# Editing a nanobody against Schistosoma dynein light chain

The target is dynein light chain from Schistosoma: MENSKEKMEKMEHYAVEVTLEAMDQCTSHDSIADYIEKIFNTTYSGSWHCKVGKSFGSFDSYDSEYFFHYYIGNLAVFLYKSKQSTSLI

The starting binder is a 119-residue nanobody: EVQLVESGGGLVQPGGSLRLSCAASGRTSDILVVGWFRQAPGQEREFVALILWRYGGTDYSDSAKGRFTISRDNAKNTVYLQMNSLKPEDTGVYFCAAILRYEPGWHYWGQGTQVTVSS

Computed backbone of the complex, before any changes:
Amino acid sequence: MENSKEKMEKMEHYAVEVTLEAMDQCTSHDSIADYIEKIFNTTYSGSWHCKVGKSFGSFDSYDSEYFFHYYIGNLAVFLYKSKQSTSLI
Amino acid sequence: EVQLVESGGGLVQPGGSLRLSCAASGRTSDILVVGWFRQAPGQEREFVALILWRYGGTDYSDSAKGRFTISRDNAKNTVYLQMNSLKPEDTGVYFCAAILRYEPGWHYWGQGTQVTVSS
Repeated sequence: MENSKEKMEKMEHYAVEVTLEAMDQCTSHDSIADYIEKIFNTTYSGSWHCKVGKSFGSFDSYDSEYFFHYYIGNLAVFLYKSKQSTSLI
Repeated sequence: EVQLVESGGGLVQPGGSLRLSCAASGRTSDILVVGWFRQAPGQEREFVALILWRYGGTDYSDSAKGRFTISRDNAKNTVYLQMNSLKPEDTGVYFCAAILRYEPGWHYWGQGTQVTVSS
């Protein structure tokens, strides 16, 4: 059985791999963030959000267990799962 | 492209076990994630479990957690789903699927294998 720390480390490795893919496919910080966000929303449940670059807007409320912050060179990446606000379609 | 072939389905009594296999071929070096999904008659396909191809990290649906284990045999390009403590609610067609590099989304699917849990 995979413990919580091991699971999060492997998810972060995946996030980094996907970030490198996004940087290979995309040039703007927004398109890199969109690519990563799409992959995480495809792969995992919940509502995932990604911010890339040196300046960030406000964050939604997030699940403290599903929050990743890492760098590729000088590029900062924040990738997090929101605490879903109830939303009616 | 990637081809996925499931096997191991069958008829089993409640409380029993089955092991499903998903054999991958083709561009297997491009696989990022393999997942298992299931579909009961008259219902939408639902997520069961996934494994990160390279790193081995796993995630499970609430209904699978604690009963099912996903694993990968590195030498055979094969992913397994060990299903224990099976219930009638687990009955359905089980599909494996893959996410590949540069192709966001579950775009590659096997044909499915039937699992039936009844007394």

The site is mostly helical. Target Lys7, Lys10, Tyr14, Glu17, Glu21 and Asp24 line one stretch, and Lys38, Ile39, Thr42 and Thr43 another, with Glu2 and Tyr44 in loops. The nanobody meets them with its three binding loops, CDR1 to CDR3.

Structures and binding changes alike are computed, from a model's assessment of each interface, and nothing is measured. Numbering is sequential along each chain rather than by an antibody scheme. Every edit is in the nanobody, and each candidate is built on and compared with the best design so far, the current lead.

## L32K

Problem: What does a positive charge do in CDR1?

Solution: With L32K, predicted binding is stronger, and this becomes the current lead. Leu32 lay against target Tyr14, Glu17 and Glu21. Lys32 still packs on Tyr14 and Glu21 and forms a salt bridge with the latter, while the binder's Arg101 loses its own bridge to that glutamate. Lysine probably suits this spot because its carbon chain can cover the aromatic ring while its tip pairs with the acid.

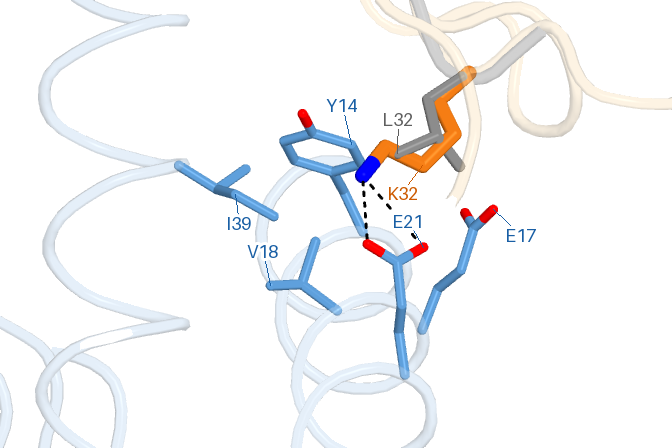
L32K beside target Tyr14, Glu17 and Glu21, with the old side chain gray, the new one orange and target residues blue. Dashes in these pictures mark polar contacts in a single prediction; the discussion ignores those that don't recur across predictions.

## Y55G + W106E

Problem: Can CDR2 and CDR3 each give up an aromatic residue?

Solution: Y55G + W106E is predicted to destabilize the complex severely. Tyr55 covered target His13, Tyr14 and Glu17, and Trp106 hydrogen-bonded to the backbone of target Thr42. Without the two rings, the model cannot place the nanobody reliably. Either loss could be responsible.

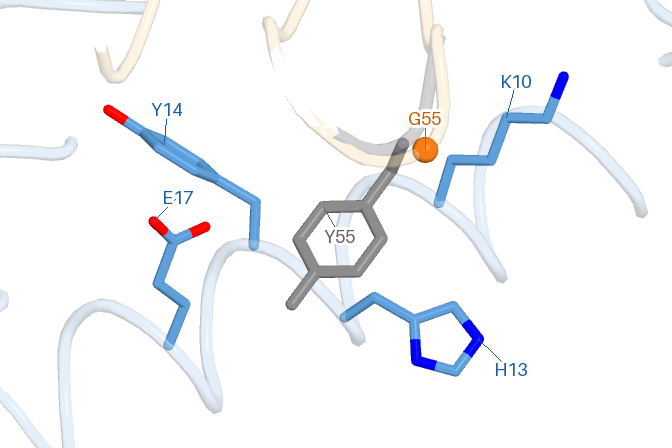
Y55G laid onto the lead's pose, near target Lys10, His13, Tyr14 and Glu17.

## L52N

Problem: How does a polar side chain fare at position 52 in CDR2?

Solution: Predicted binding is far weaker with L52N, and no dependable pose emerges. Leu52 rests against target Lys10 and Tyr14. Asparagine is close in size, but its amide is probably a poor partner for lysine's carbon chain and tyrosine's ring.

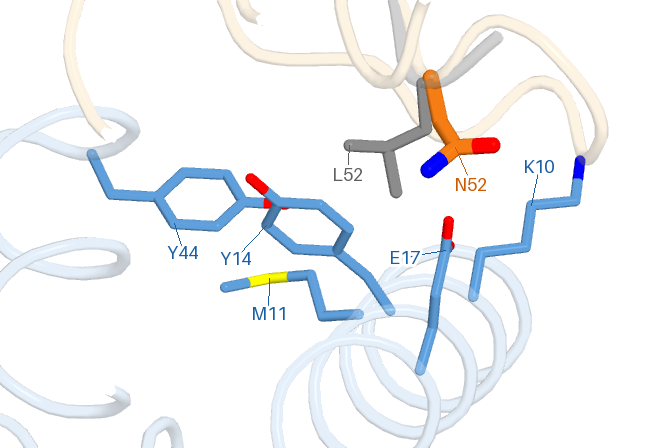
L52N laid onto the lead's pose, near target Lys10, Met11 and Tyr14.

## L52F

Problem: What about a larger hydrophobic residue there?

Solution: L52F also makes predicted binding much weaker, leaving the pose uncertain. Phenylalanine keeps the nonpolar character but is broader and flatter. Taken with asparagine, this suggests that the space by target Lys10 and Tyr14 selects for shape as well as chemistry.

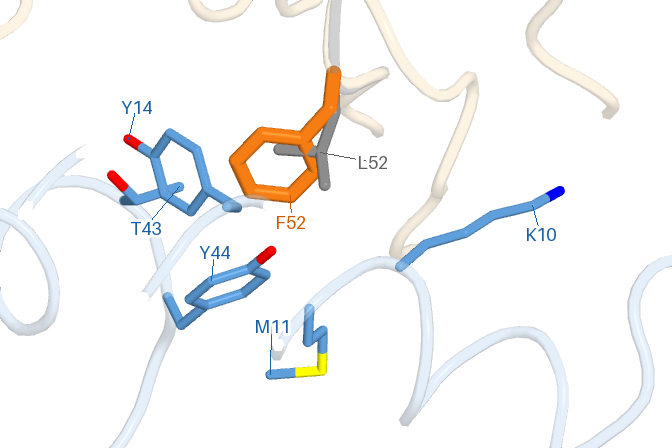
L52F laid onto the lead's pose, near target Lys10, Tyr14 and Tyr44.

## I99L + G105N

Problem: What follows from a leucine and an asparagine in CDR3?

Solution: I99L + G105N is predicted to stabilize the complex and joins L32K in the current lead. Ile99 packed on target Thr43, whereas Leu99 packs on Thr42. Gly105 only grazed Thr42, but Asn105 hydrogen-bonds to target Lys38, whose amine is a natural donor for an amide oxygen.

The binder's neighboring residues adjust too. Pro104 trades its contact with target Ile39 for a backbone hydrogen bond to Thr42, and Trp106 now packs on that threonine. The loop seems better seated, though neither edit can be credited alone.

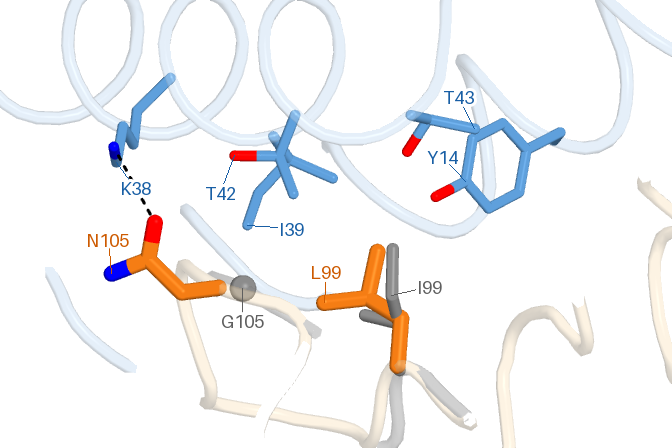
I99L + G105N beside target Lys38, Ile39, Thr42 and Thr43.

## K32A + W106E

Problem: What happens with alanine in CDR1 and glutamate in CDR3?

Solution: Predicted binding drops sharply for K32A + W106E, with no reliable placement. Alanine cannot reproduce Lys32's salt bridge to target Glu21. Glutamate lacks the indole with which Trp106 packs on target Thr42 and donates a hydrogen bond to its backbone. This pair does not separate the two effects.

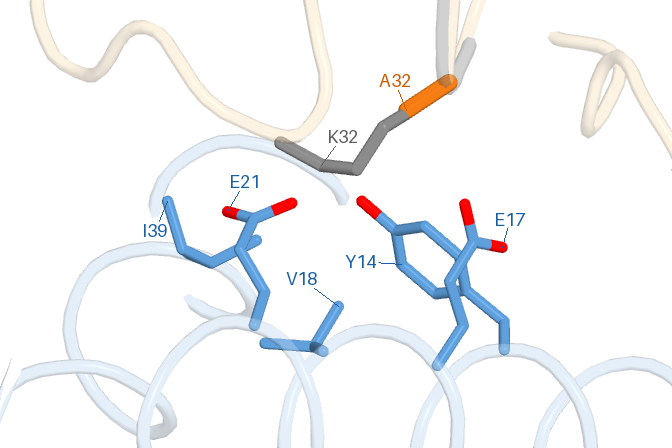
K32A laid onto the lead's pose, near target Tyr14, Glu17 and Glu21.

## G56S

Problem: Does adding a small side chain in CDR2 matter?

Solution: G56S is predicted to destabilize the complex greatly. Gly56 only brushed target Lys10. The nanobody now docks differently, with Ser56 hydrogen-bonding to target Asp24 through both backbone and side chain, but these bonds belong to a poorer arrangement overall. Glycine may permit a loop shape that other residues resist.

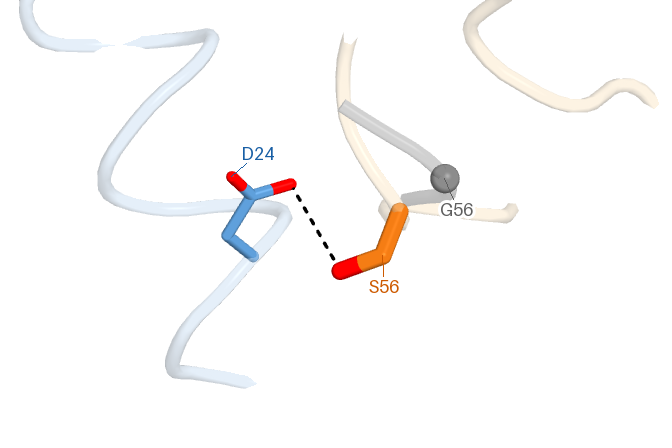
G56S near target Asp24, with the lead laid onto the candidate's pose.

## L99V + E103Y

Problem: How does CDR3 respond to one smaller residue and one larger?

Solution: For L99V + E103Y, predicted binding is much weaker and the docking is unresolved. Valine may fall short of target Thr42, which Leu99 reaches. Glu103 had only a glancing contact with target Ile39, so the old contacts say little about the effect of tyrosine there.

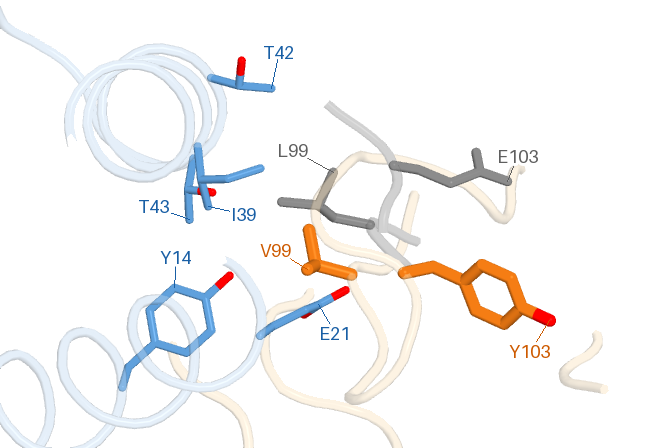
L99V + E103Y near target Glu21, Ile39, Thr42 and Thr43.

## G56Y + T58H

Problem: Can CDR2 accommodate two more rings?

Solution: G56Y + T58H leaves predicted binding far weaker, without a credible pose. Thr58 hydrogen-bonded to target Glu2 through backbone and side chain, a geometry histidine may not match. Tyrosine also replaces the flexible Gly56 near target Lys10, which could strain the loop, as serine might have.

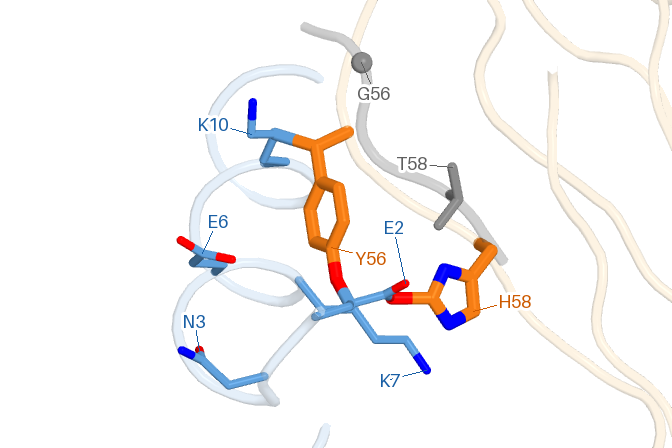
G56Y + T58H near target Glu2, Lys7 and Lys10.

## K32A

Problem: What does alanine at position 32 do on its own?

Solution: K32A alone is predicted to destabilize the complex heavily, and the pose becomes uncertain. A methyl group offers neither lysine's reach across target Tyr14, Glu17 and Glu21 nor its charge. The earlier pair therefore did not need W106E to suffer a large loss.

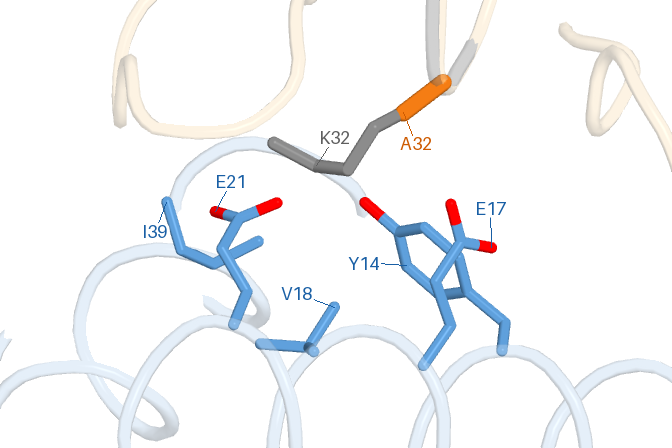
K32A laid onto the lead's pose, near target Tyr14, Val18 and Glu21.

## K32L

Problem: What if position 32 returns to leucine?

Solution: Predicted binding is far weaker with K32L, and the model finds no convincing pose. Leucine supplies bulk but cannot form a salt bridge with target Glu21, which suggests that the charge matters. The starting design did dock with Leu32, so the edited CDR3 may depend more on lysine, though the contacts do not show why.

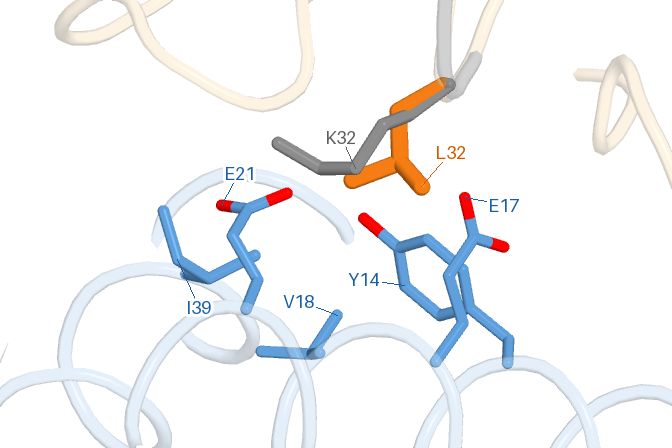
K32L laid onto the lead's pose, near target Tyr14, Glu17 and Glu21.

## K32G + R101T

Problem: What is the effect of replacing a basic residue in both CDR1 and CDR3?

Solution: K32G + R101T is predicted to destabilize the complex markedly, leaving no trustworthy placement. Lys32 paired with target Glu21 and Arg101 packed against it, so two positive charges vanish from an acidic patch. The other edits away from Lys32 suggest that glycine could be enough, leaving threonine's share unknown.

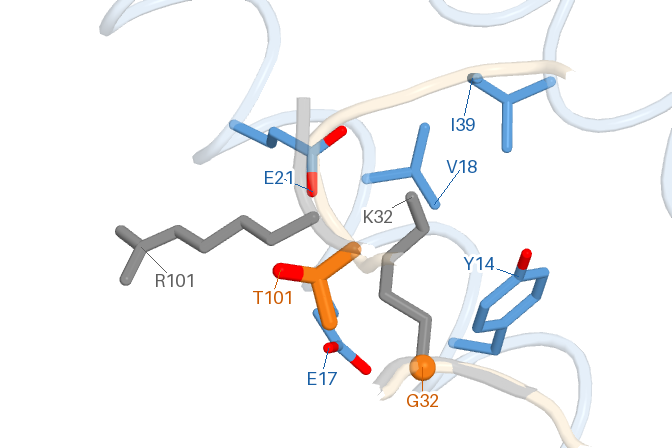
K32G + R101T laid onto the lead's pose, near target Tyr14, Glu17 and Glu21.

## Y55F + L99F

Problem: How does phenylalanine fare in CDR2 and CDR3 together?

Solution: With Y55F + L99F, predicted binding falls steeply and the pose is in doubt. Tyr55 packed on target Lys10, His13, Tyr14 and Glu17, and phenylalanine keeps the ring but drops the hydroxyl from these polar surroundings. Phe99 may be too bulky for Leu99's place against target Thr42. Either edit could account for the loss.

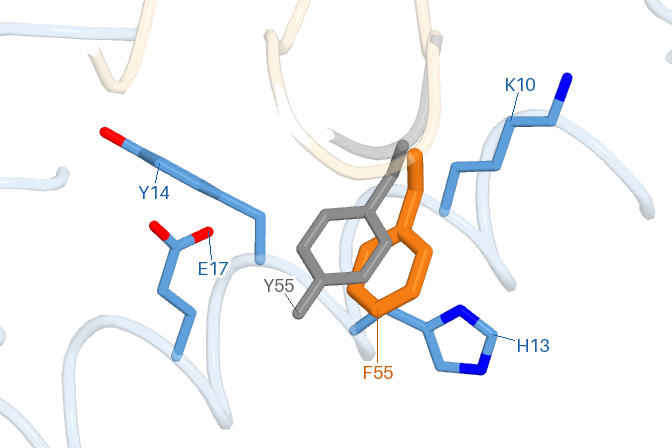
Y55F laid onto the lead's pose, near target Lys10, His13, Tyr14 and Glu17.

## Y102N + W106Y

Problem: Can two CDR3 aromatics be exchanged for smaller residues?

Solution: Y102N + W106Y gives much weaker predicted binding. Tyr102 packed on target Glu21 and Gln25, hydrogen-bonded to Asp24, and used its backbone to bond to Glu21. Trp106 held target Thr42. Neither replacement keeps a consistent contact with the target, so the loop appears to lose two anchors at once.

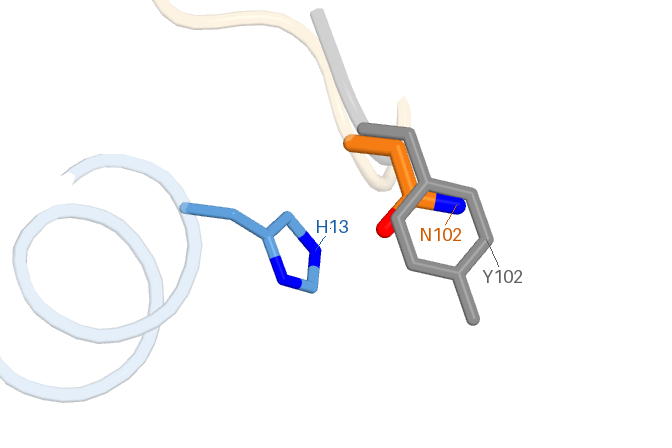
Y102N near target His13, with the lead laid onto the candidate's pose.

## P104R

Problem: What does arginine do in place of the CDR3 proline?

Solution: P104R is predicted to destabilize the complex substantially, and no clear pose remains. Pro104 packed on target Lys38 and made a backbone hydrogen bond to Thr42. Arginine probably loosens the loop while bringing a positive charge close to that lysine.

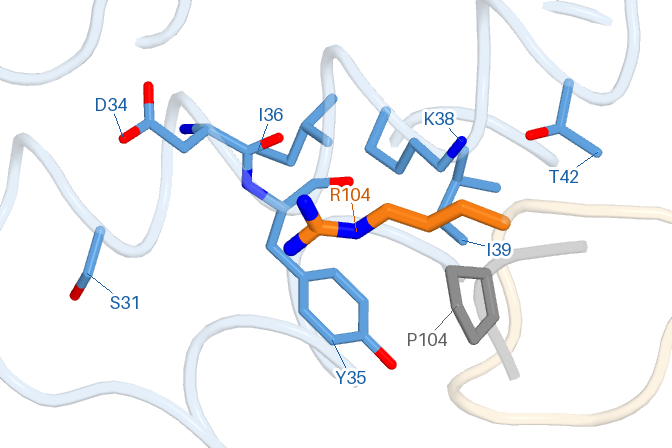
P104R laid onto the lead's pose, near target Tyr35, Lys38 and Thr42.

## L50Q + T58I

Problem: What if one CDR2 position turns polar and another nonpolar?

Solution: Predicted binding is far weaker for L50Q + T58I. Leu50 packed on target Thr43 and Tyr44, and Thr58 bonded to target Glu2. The nanobody now sits elsewhere: Gln50 hydrogen-bonds to the backbone of target Ile72 and Asn74 and packs on Gly73, while Ile58 just grazes target Met23. These contacts apparently cannot make up for the original ones.

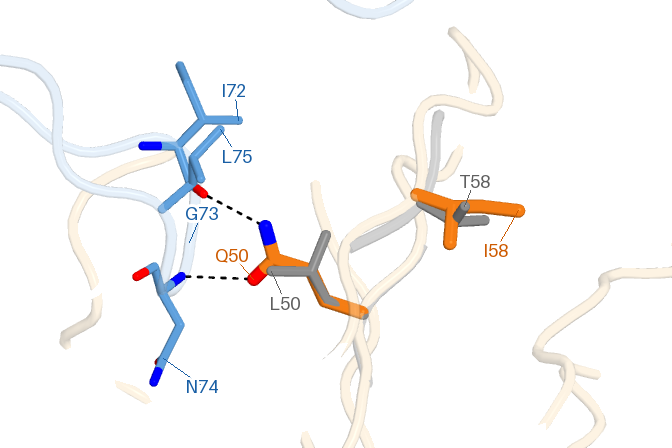
L50Q + T58I near target Ile72, Gly73 and Asn74, with the lead laid onto the candidate's pose.

## R54K + Y55Q

Problem: How do lysine and glutamine fare side by side in CDR2?

Solution: R54K + Y55Q weakens predicted binding greatly, with no settled docking. Arg54 formed a salt bridge with target Glu17, and lysine keeps the charge but has different reach and geometry. Glutamine lacks the flat ring that Tyr55 spread over target Lys10, His13, Tyr14 and Glu17. Their separate effects are unknown.

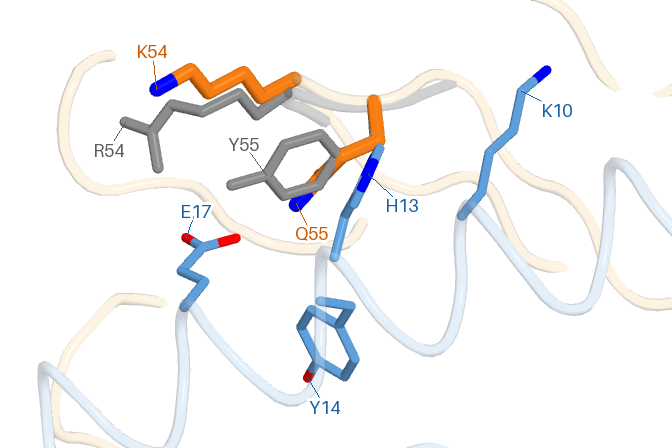
R54K + Y55Q laid onto the lead's pose, near target Lys10, His13, Tyr14 and Glu17.

## V33E + L52P

Problem: What comes of glutamate in CDR1 and proline in CDR2?

Solution: V33E + L52P is predicted to destabilize the complex severely, and the nanobody has no reliable position. Val33 packed on target Tyr14 and Thr43, where a buried charge would probably be costly. Proline may distort the backbone and, like the other replacements, fail to match Leu52's fit against target Lys10 and Tyr14.

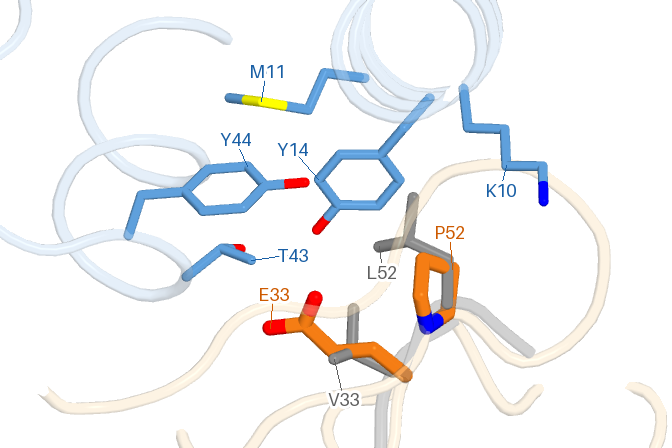
V33E + L52P laid onto the lead's pose, near target Lys10, Tyr14 and Thr43.

## The resulting design

The best design overall carries L32K + I99L + G105N. Its modelled interface is confident, and its predicted binding is far stronger than that of the starting nanobody.

Its sequence is: EVQLVESGGGLVQPGGSLRLSCAASGRTSDIKVVGWFRQAPGQEREFVALILWRYGGTDYSDSAKGRFTISRDNAKNTVYLQMNSLKPEDTGVYFCAALLRYEPNWHYWGQGTQVTVSS

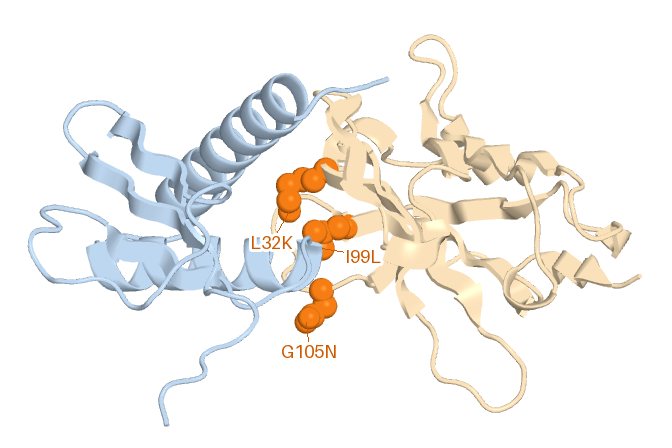
The whole final complex, with the target pale blue, the binder pale orange and the side chains changed by L32K + I99L + G105N as orange spheres.

## What this target wants from a binder

The predictions favor close packing around target Tyr14, supplied by binder Lys32, Val33, Leu52 and Tyr55. Position 52 prefers leucine to either a polar amide or a larger ring. The adjacent acids favor long, positive side chains, with binder Lys32 pairing with target Glu21 and binder Arg54 with target Glu17.

Around target Lys38 and Thr42, the favored CDR3 combines Leu99 for packing, a rigid Pro104, an amide at Asn105 and the indole of Trp106. At the edges, binder Tyr102 reaches target Asp24, binder Thr58 bonds to target Glu2, and binder Leu50 and Asp59 meet target Tyr44, with Asp59 also pairing with target Lys7.

Single edits argue against removing the charge at binder position 32, replacing Leu52, adding even a small side chain at Gly56, or putting arginine at 104. The case for keeping the aromatics and the other contact residues rests on paired edits or contacts alone and is less certain. New hydrogen bonds that come with a different pose are no sign of stronger predicted binding here.